# Designing a minibinder against a HicB family antitoxin

A tryptophan sits on a helix at one end of this binding site, next to a glycine-containing loop and a strand that carries a methionine, a serine and an aspartate. The target is a HicB family antitoxin from a toxin-antitoxin system of a Bacillota bacterium, and the binder was a 64-residue protein with three helices.

Target sequence: MTAIDKGDLFGYAARLTRIAPEDGGGWLAEVPELPGCMSDGETPEDALSSVREAIECWLAAALEDGDTPPVPRAYEVAEYSGKFTLRVPVSLHRALSETAKQEGVSLNQLVLSVVSAAVGADPIRPSLVPRHTSFRWYFPAKRHRERVLDREPE

Starting binder: MSKEEREKFKKALEEFKKYVEEKGLSPEEAYLYLRKNYKDIFDEYFKKKYGKPMYSSYFPLILR

A model of the two together, with the target as the first chain:
């Protein structure tokens, strides 16, 4: 399989915008999912090629800082539609329906409320690391707040 | 790289970061401001340190 550099942004979306002539012209490529990751070029193609290098740099710096890069949004959205089907025991279905009726909400609203609270309110909830990419993410070995650009000489 | 060259770059970087903070520039605004006003200094520094004069590829390091 051949990687196409200009189209291979490691799963991250790039936003292309025309740079105004008073700002020097050209095209700006931004990667909103990676804060501060951007680059430019004379053409959209050049800007995309340049921003790929910026992504690599961003990811390398995150590793050196001990940070875990964010999972690309496209992988998360493609994996999760927000819809699923659940089969429950008849007694549970009845209890949920009766409770929703008593509270004046739909069954869907009740279930959403209960599940949201349980998932968001459980501080010991196991962390899941679903991956839908062929790349291995860099994991931090040690934290470091000093960056190359801010480091003293020597 | 000489001590003088490193100090010139550090001064430029400090000035840039101070301006970005004082004006509350967004990352996009900061990027374009850096390109307009500091490109040569940053390109020269990155060329000597990393072998590439392309400051844009290293912009993520500047803001981290």

All structures and outcomes here come from computed predictions, and no affinity was measured. Each trial applied a pair of mutations to the best design so far, called the template, so their individual effects could only be inferred.

## Trial 1: P27L and Y31A

On the binder's second helix, Pro27 grazed the target's Met38. Tyr31 lay against the target's Leu28, Met38 and Ser39 and hydrogen-bonded to Asp40, backbone included.

With these mutations, the modelled complex seemed far more loosely bound, and no reliable pose emerged. Alanine has neither tyrosine's ring nor its hydroxyl, a likely cause, though Leu27 may have contributed.

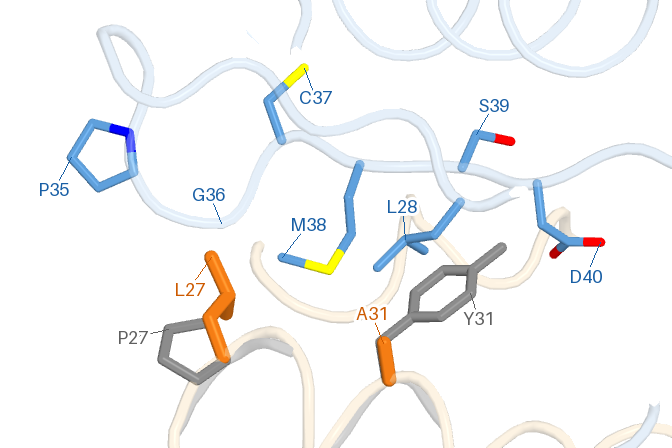
Y31A and P27L near the target's Leu28, Met38 and Asp40, overlaid on the earlier pose, with old side chains gray, new ones orange and target residues blue. Each close-up shows one of several predicted models, with close polar atoms joined by dashes; only those that persist from model to model count as bonds in the text.

## Trial 2: I62E and R64H

Near the binder's C-terminus, Ile62 touched the target's Leu149, while Arg64 formed salt bridges with its Asp65 and Asp67.

The variant showed reduced predicted binding. The binder shifted, bringing Glu62 against the target's Arg136 and leaving His64 with only glancing contacts. Histidine, shorter and mostly neutral, was probably a poor substitute beside those aspartates.

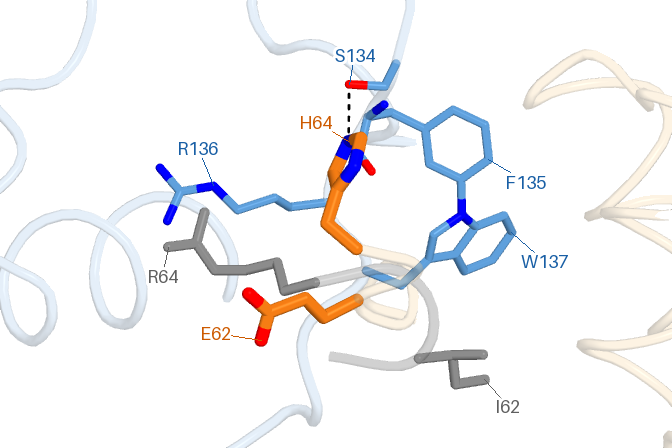
R64H and I62E near the target's Ser134, Phe135, Arg136 and Trp137.

## Trial 3: L13I and Y55E

Leu13, on the binder's first helix, rested on the target's Leu149. Tyr55, on the third, brushed its Asp40.

The predicted hold on the target became looser. Neither new residue made a lasting contact, and in the shifted pose the binder's Tyr31 lost its bond to the target's Asp40 backbone. Placing another negative charge near that aspartate may have hurt.

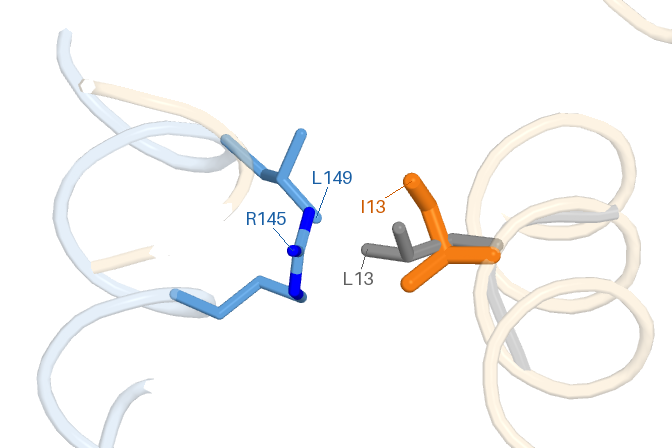
L13I near the target's Arg145 and Leu149.

## Trial 4: E28I and R35H

On the binder's second helix, Glu28 touched the target's Leu28 and sat near the like-charged Glu30. Arg35 formed a salt bridge with the target's Asp40 and hydrogen-bonded to the backbone of Asp23 and Gly25.

The computed affinity trailed the template's. Ile28 met the target's Met38, and His35 still bonded to Gly25, but the salt bridge was gone. That loss plausibly outweighed any relief from charge repulsion.

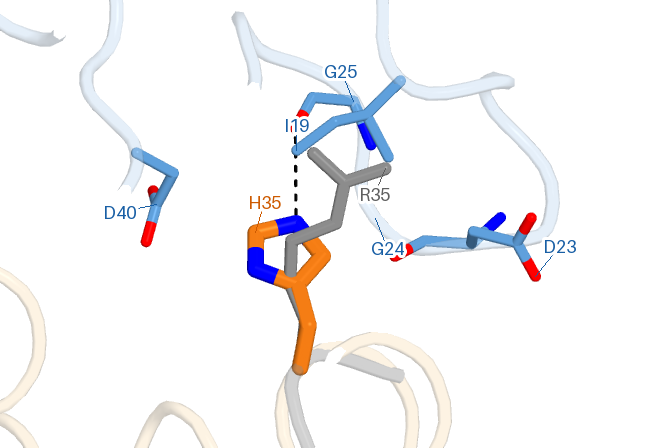
R35H near the target's Ile19, Asp23, Gly25 and Asp40.

## Trial 5: S56L and I62P

On the binder's third helix, Ser56 hydrogen-bonded to the target's Ser39, and Ile62 leaned on its Leu149.

The predicted complex seemed more loosely bound. The pose moved, with Leu56 skimming the target's Ser50 and Glu53, and Pro62 meeting Thr133. Leucine cannot replace a hydroxyl's hydrogen bond, and proline may have distorted the helix.

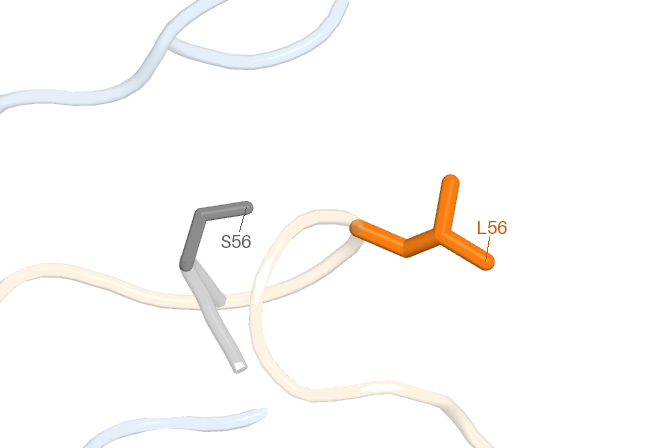
S56L, with no target residue near enough to draw.

## Trial 6: R35Y and L63W

The binder's Arg35 linked the target's Asp40 to the loop around Gly25. Leu63, on the third helix, had no regular partner.

This variant showed reduced binding in the model. Trp63 reached the target's Gly36, but Tyr35 made no steady contact, and the binder's Tyr31 and Leu32 lost contacts as it shifted. As in trial 4, arginine's reach and charge seemed hard to replace.

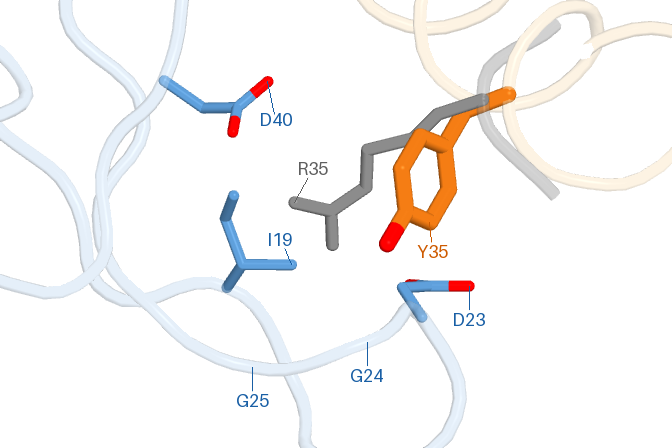
R35Y near the target's Ile19, Asp23, Gly25 and Asp40.

## Trial 7: L32E and S57Y

Leu32, on the binder's second helix, nestled against the target's Ile19. Ser57, on the third, hydrogen-bonded to its Glu53.

The computed hold was far looser, with no dependable pose to inspect. Glutamate could have been unwelcome beside a greasy isoleucine and an acidic loop, or tyrosine too bulky against the target's helix.

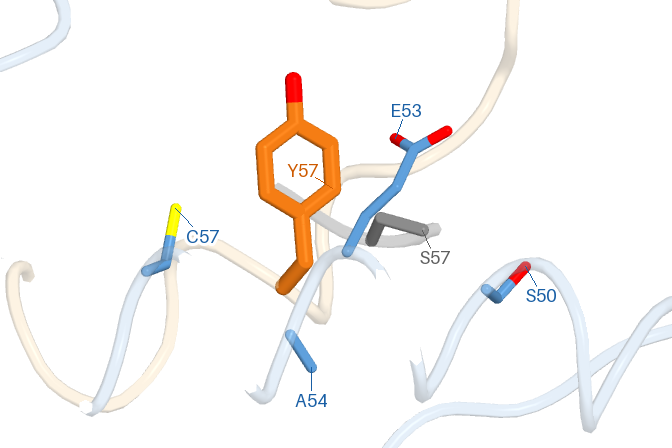
S57Y near the target's Ser50, Glu53, Ala54 and Cys57.

## Trial 8: E28R and S57L

The binder's Glu28 lay on the target's Leu28, close to Glu30, while Ser57 bonded to the target's Glu53.

The predicted affinity exceeded the template's, and both mutations were carried forward. Arg28 kept the leucine contact, formed a salt bridge with the target's Glu30 and hydrogen-bonded to Thr17. Leu57 settled against the target's Glu53 and Ala54, and the binder shifted, giving up several contacts with Leu149. Turning repulsion into attraction was the likeliest benefit.

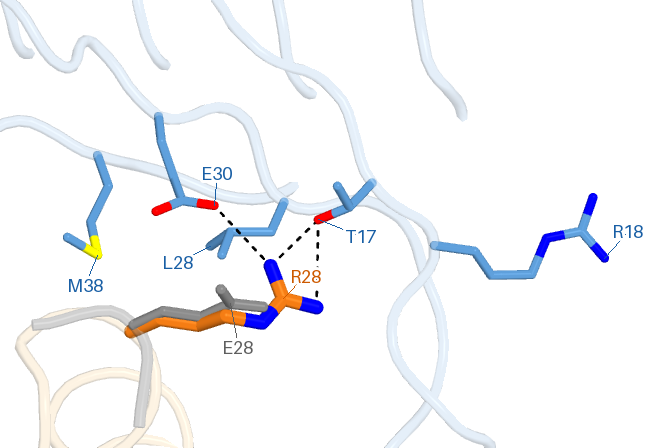
E28R near the target's Thr17, Leu28 and Glu30.

## Trial 9: V20S and L32F

In the new template, Val20 on the first helix touched the target's Phe135, and Leu32 touched its Ile19.

The modelled complex seemed about as tightly bound, so the template stayed. Ser20 still met the target's Phe135, while Phe32 spread across Ile19, Asp23 and Leu28. There appeared to be room for a larger hydrophobic group, without a clear reward.

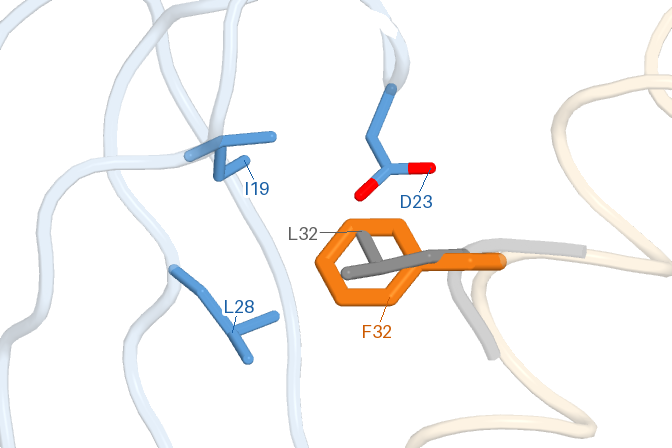
L32F near the target's Ile19, Asp23 and Leu28.

## Trial 10: M54R and P60S

Met54, in the loop before the binder's third helix, had no steady target contact. Pro60, within that helix, rested against the target's Trp58.

The variant showed improved predicted binding and became the template. Arg54 formed a salt bridge with the target's Asp40 and hydrogen-bonded to its backbone and to Ser50. Ser60 touched the target's Gly36 and Trp58. Giving an idle position a charged partner probably helped, though the pose also shifted.

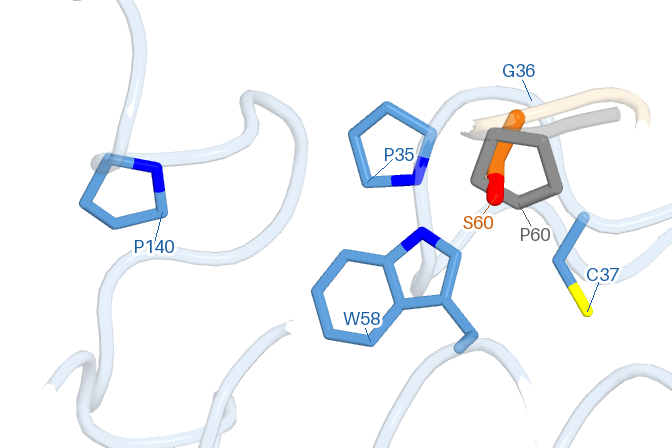
P60S near the target's Pro35, Gly36, Cys37 and Trp58.

## Trial 11: R28M and R54M

The binder's Arg28 engaged the target's Thr17, Arg18 backbone, Leu28 and Glu30. Arg54 engaged its Asp40 and Ser50.

The expected hold became looser. Met28 retained only the target's Leu28, and Met54 lay along Ser50, Glu53 and Ala54. Methionine approximates arginine's greasy stem without its charged tip, suggesting that the tip mattered at one or both positions.

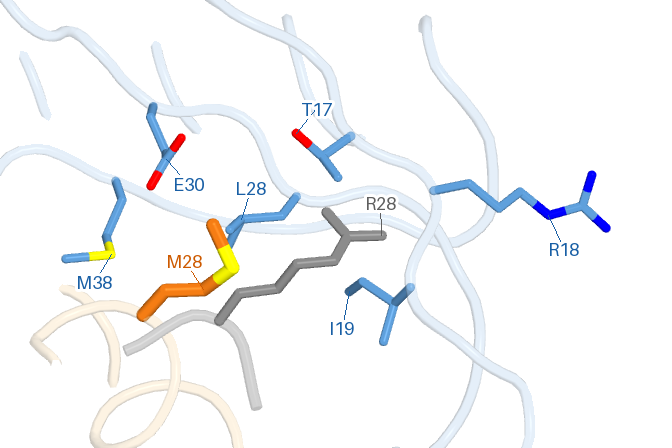
R28M near the target's Thr17, Arg18, Leu28 and Glu30.

## Trial 12: E21D and L32H

Glu21, on the binder's first helix, had no regular target partner. Leu32 contacted the target's Ile19 and Asp23.

The modelled affinity fell below the template's. Asp21 stayed unengaged and His32 kept the same neighbours, but hydrogen bonds from the binder's Arg28 to the target's Thr17, and from Tyr55 to Asp40, disappeared. Alongside the leucine, phenylalanine and glutamate results, this hinted that position 32 prefers a nonpolar side chain.

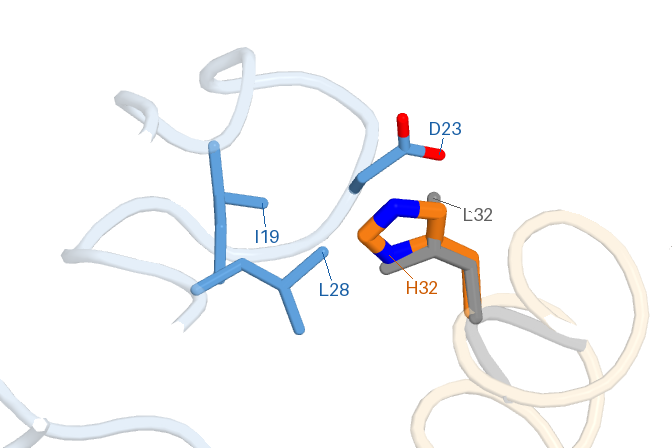
L32H near the target's Ile19, Asp23 and Leu28.

## Trial 13: L57S and L61Q

On the binder's third helix, Leu57 lay against the target's Glu53 and Ala54, and Leu61 against its Ala61.

The predicted complex seemed more tightly bound, and this became the template, restoring the original serine at 57. Ser57 touched the target's Glu53 and Cys57, while Gln61 stayed on Ala61. No new hydrogen bond appeared, and the contacts did not explain the gain.

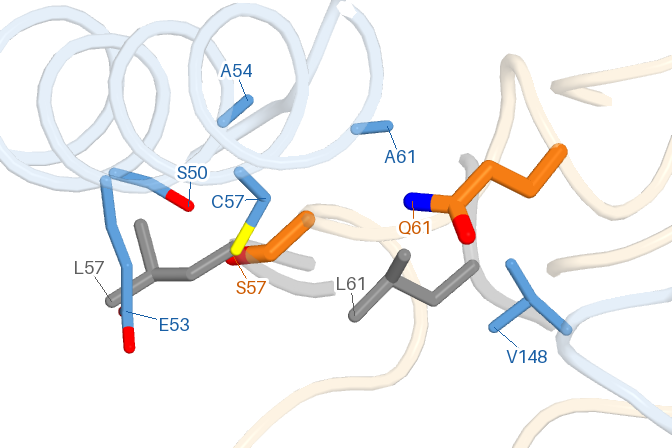
L57S and L61Q near the target's Glu53, Ala54, Cys57 and Ala61.

## Trial 14: R6E and S60P

Arg6, on the binder's first helix, made no steady target contact. Ser60 sat against the target's Gly36.

Predicted binding was essentially unchanged, and the template was kept. Glu6 found no partner, while Pro60 touched the target's Gly36 and Trp58. Proline and serine thus looked interchangeable, pointing toward Arg54 as the more useful mutation in trial 10.

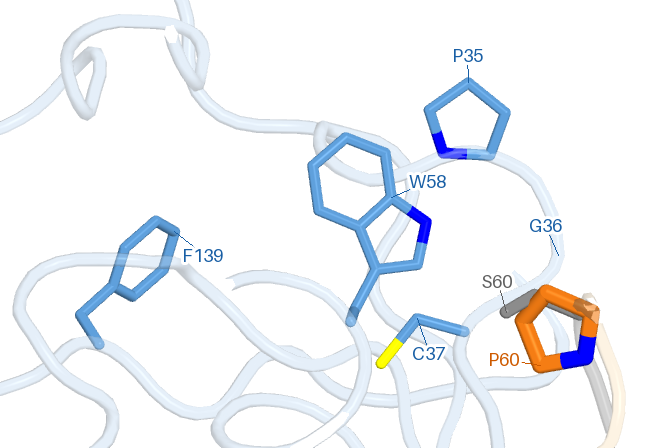
S60P near the target's Gly36, Cys37 and Trp58.

## Trial 15: R54H and S60I

The binder's Arg54 bonded to the target's Asp40 and Ser50, and Ser60 adjoined its Gly36.

The computed hold loosened. His54 only grazed arginine's former partners, and Ile60 met the target's Trp58 instead of Gly36. The missing salt bridge was a plausible cause, consistent with trial 11, although isoleucine's bulk could also have counted.

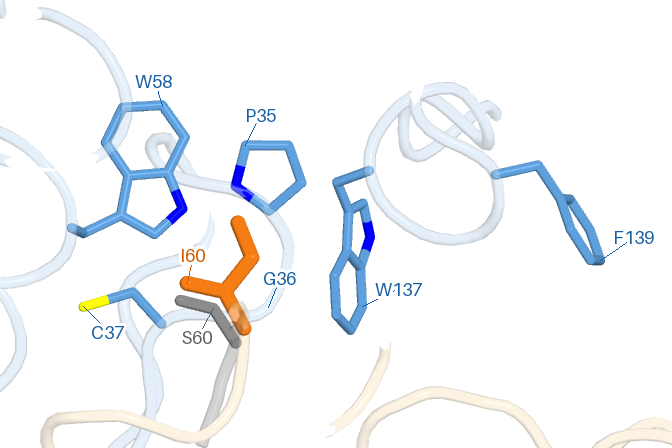
S60I near the target's Gly36, Cys37 and Trp58.

## Trial 16: Y31E and Q61M

The binder's Tyr31 covered the target's Leu28, Met38 and Ser39 while bonding to Asp40. Gln61 touched the target's Ala61.

The predicted affinity trailed the template's by a wide margin. Glu31 kept only the target's Met38 and put a negative charge near Asp40, while Met61 reached Cys57 and Val148. With trial 1, this strongly suggested that the tyrosine anchored the interface.

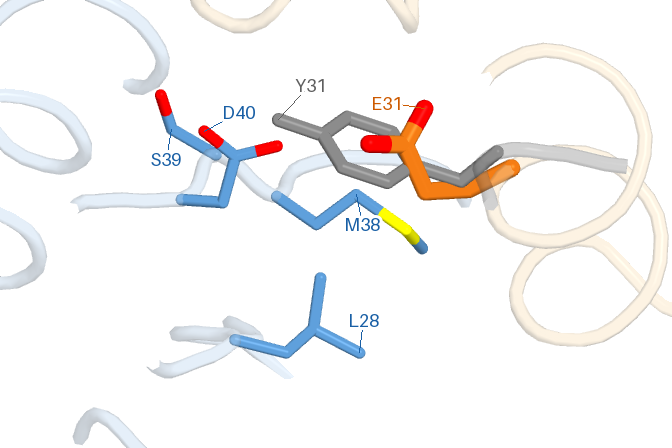
Y31E near the target's Leu28, Met38, Ser39 and Asp40.

## Trial 17: R28W and K36H

On the binder's second helix, Arg28 contacted the target's Thr17, Leu28 and Glu30, while Lys36 brushed its Glu22.

The modelled complex seemed more loosely bound. Trp28 held on to the target's Leu28 alone, and His36 had no steady partner. Like isoleucine and methionine before it, tryptophan offered hydrophobic surface but no charge to pair with Glu30, which may explain the decline.

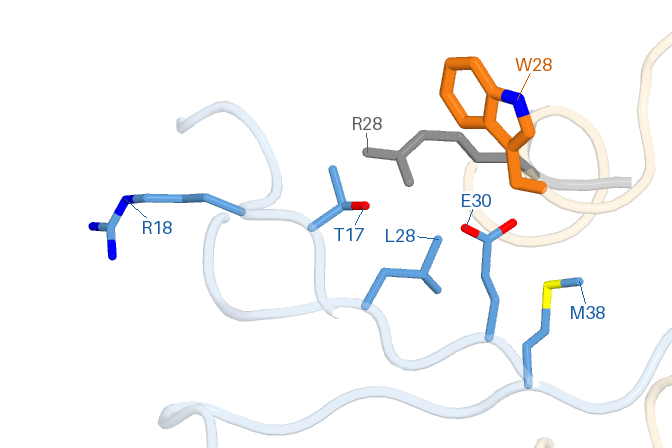
R28W near the target's Thr17, Leu28 and Glu30.

## Trial 18: P27V and L63K

The binder's Pro27 lightly touched the target's Met38, and Leu63 had no lasting contact.

The variant showed reduced predicted binding. Val27 and Lys63 made only fleeting contacts, both near the target's Gly36. The pose shifted and the binder's Arg54 lost its salt bridge to the target's Asp40, so the damage may have been indirect.

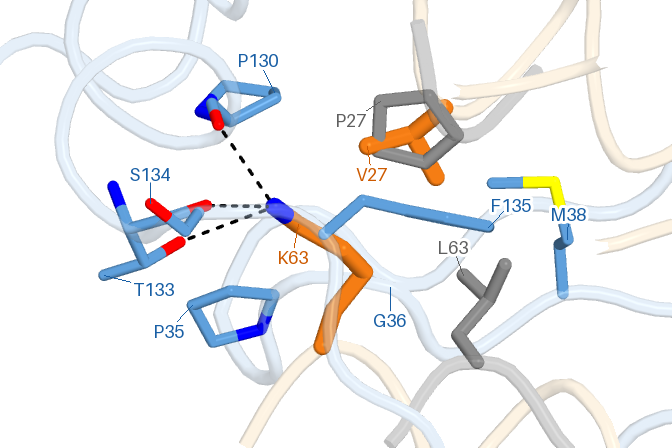
L63K and P27V near the target's Pro35, Gly36, Met38 and Phe135.

## What this target wants from a binder

The best design came from trial 13 and differed from the start by E28R, M54R, P60S and L61Q. It was predicted to bind far better than the starting binder, with a confidently modelled interface.

Final binder: MSKEEREKFKKALEEFKKYVEEKGLSPREAYLYLRKNYKDIFDEYFKKKYGKPRYSSYFSQILR

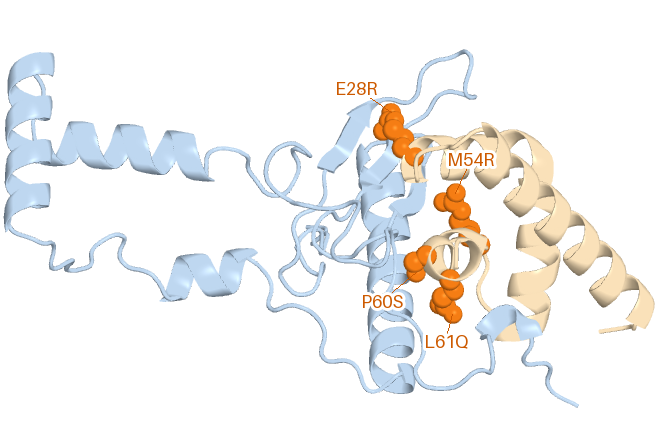
The final complex, with the target pale blue, the binder pale orange and side chains that differ from the start shown as orange spheres.

The predictions favored a tyrosine at binder position 31, its ring on the target's Leu28 and Met38 and its hydroxyl available to Asp40. Around it they favored long, positive side chains facing the target's acids: Arg35 and Arg54 at Asp40, Arg28 at Glu30 and, with less evidence, Arg64 at Asp65. Position 32 did best with leucine or phenylalanine against the target's Ile19.

Along the binder's third helix, the favored design kept Ser56 bonded to the target's Ser39, with Tyr58 and Phe59, neither of them varied, against its Cys57 and Met38. Serine at 57 and glutamine at 61 were preferred as a pair, and position 60 accepted serine or proline.

The predictions argued against acidic residues near the target's Glu30 and Asp40, polar replacements at binder position 32, and trading those arginines for histidine or hydrophobic side chains. Since every trial changed two residues, these preferences remain inferences for experiments to test.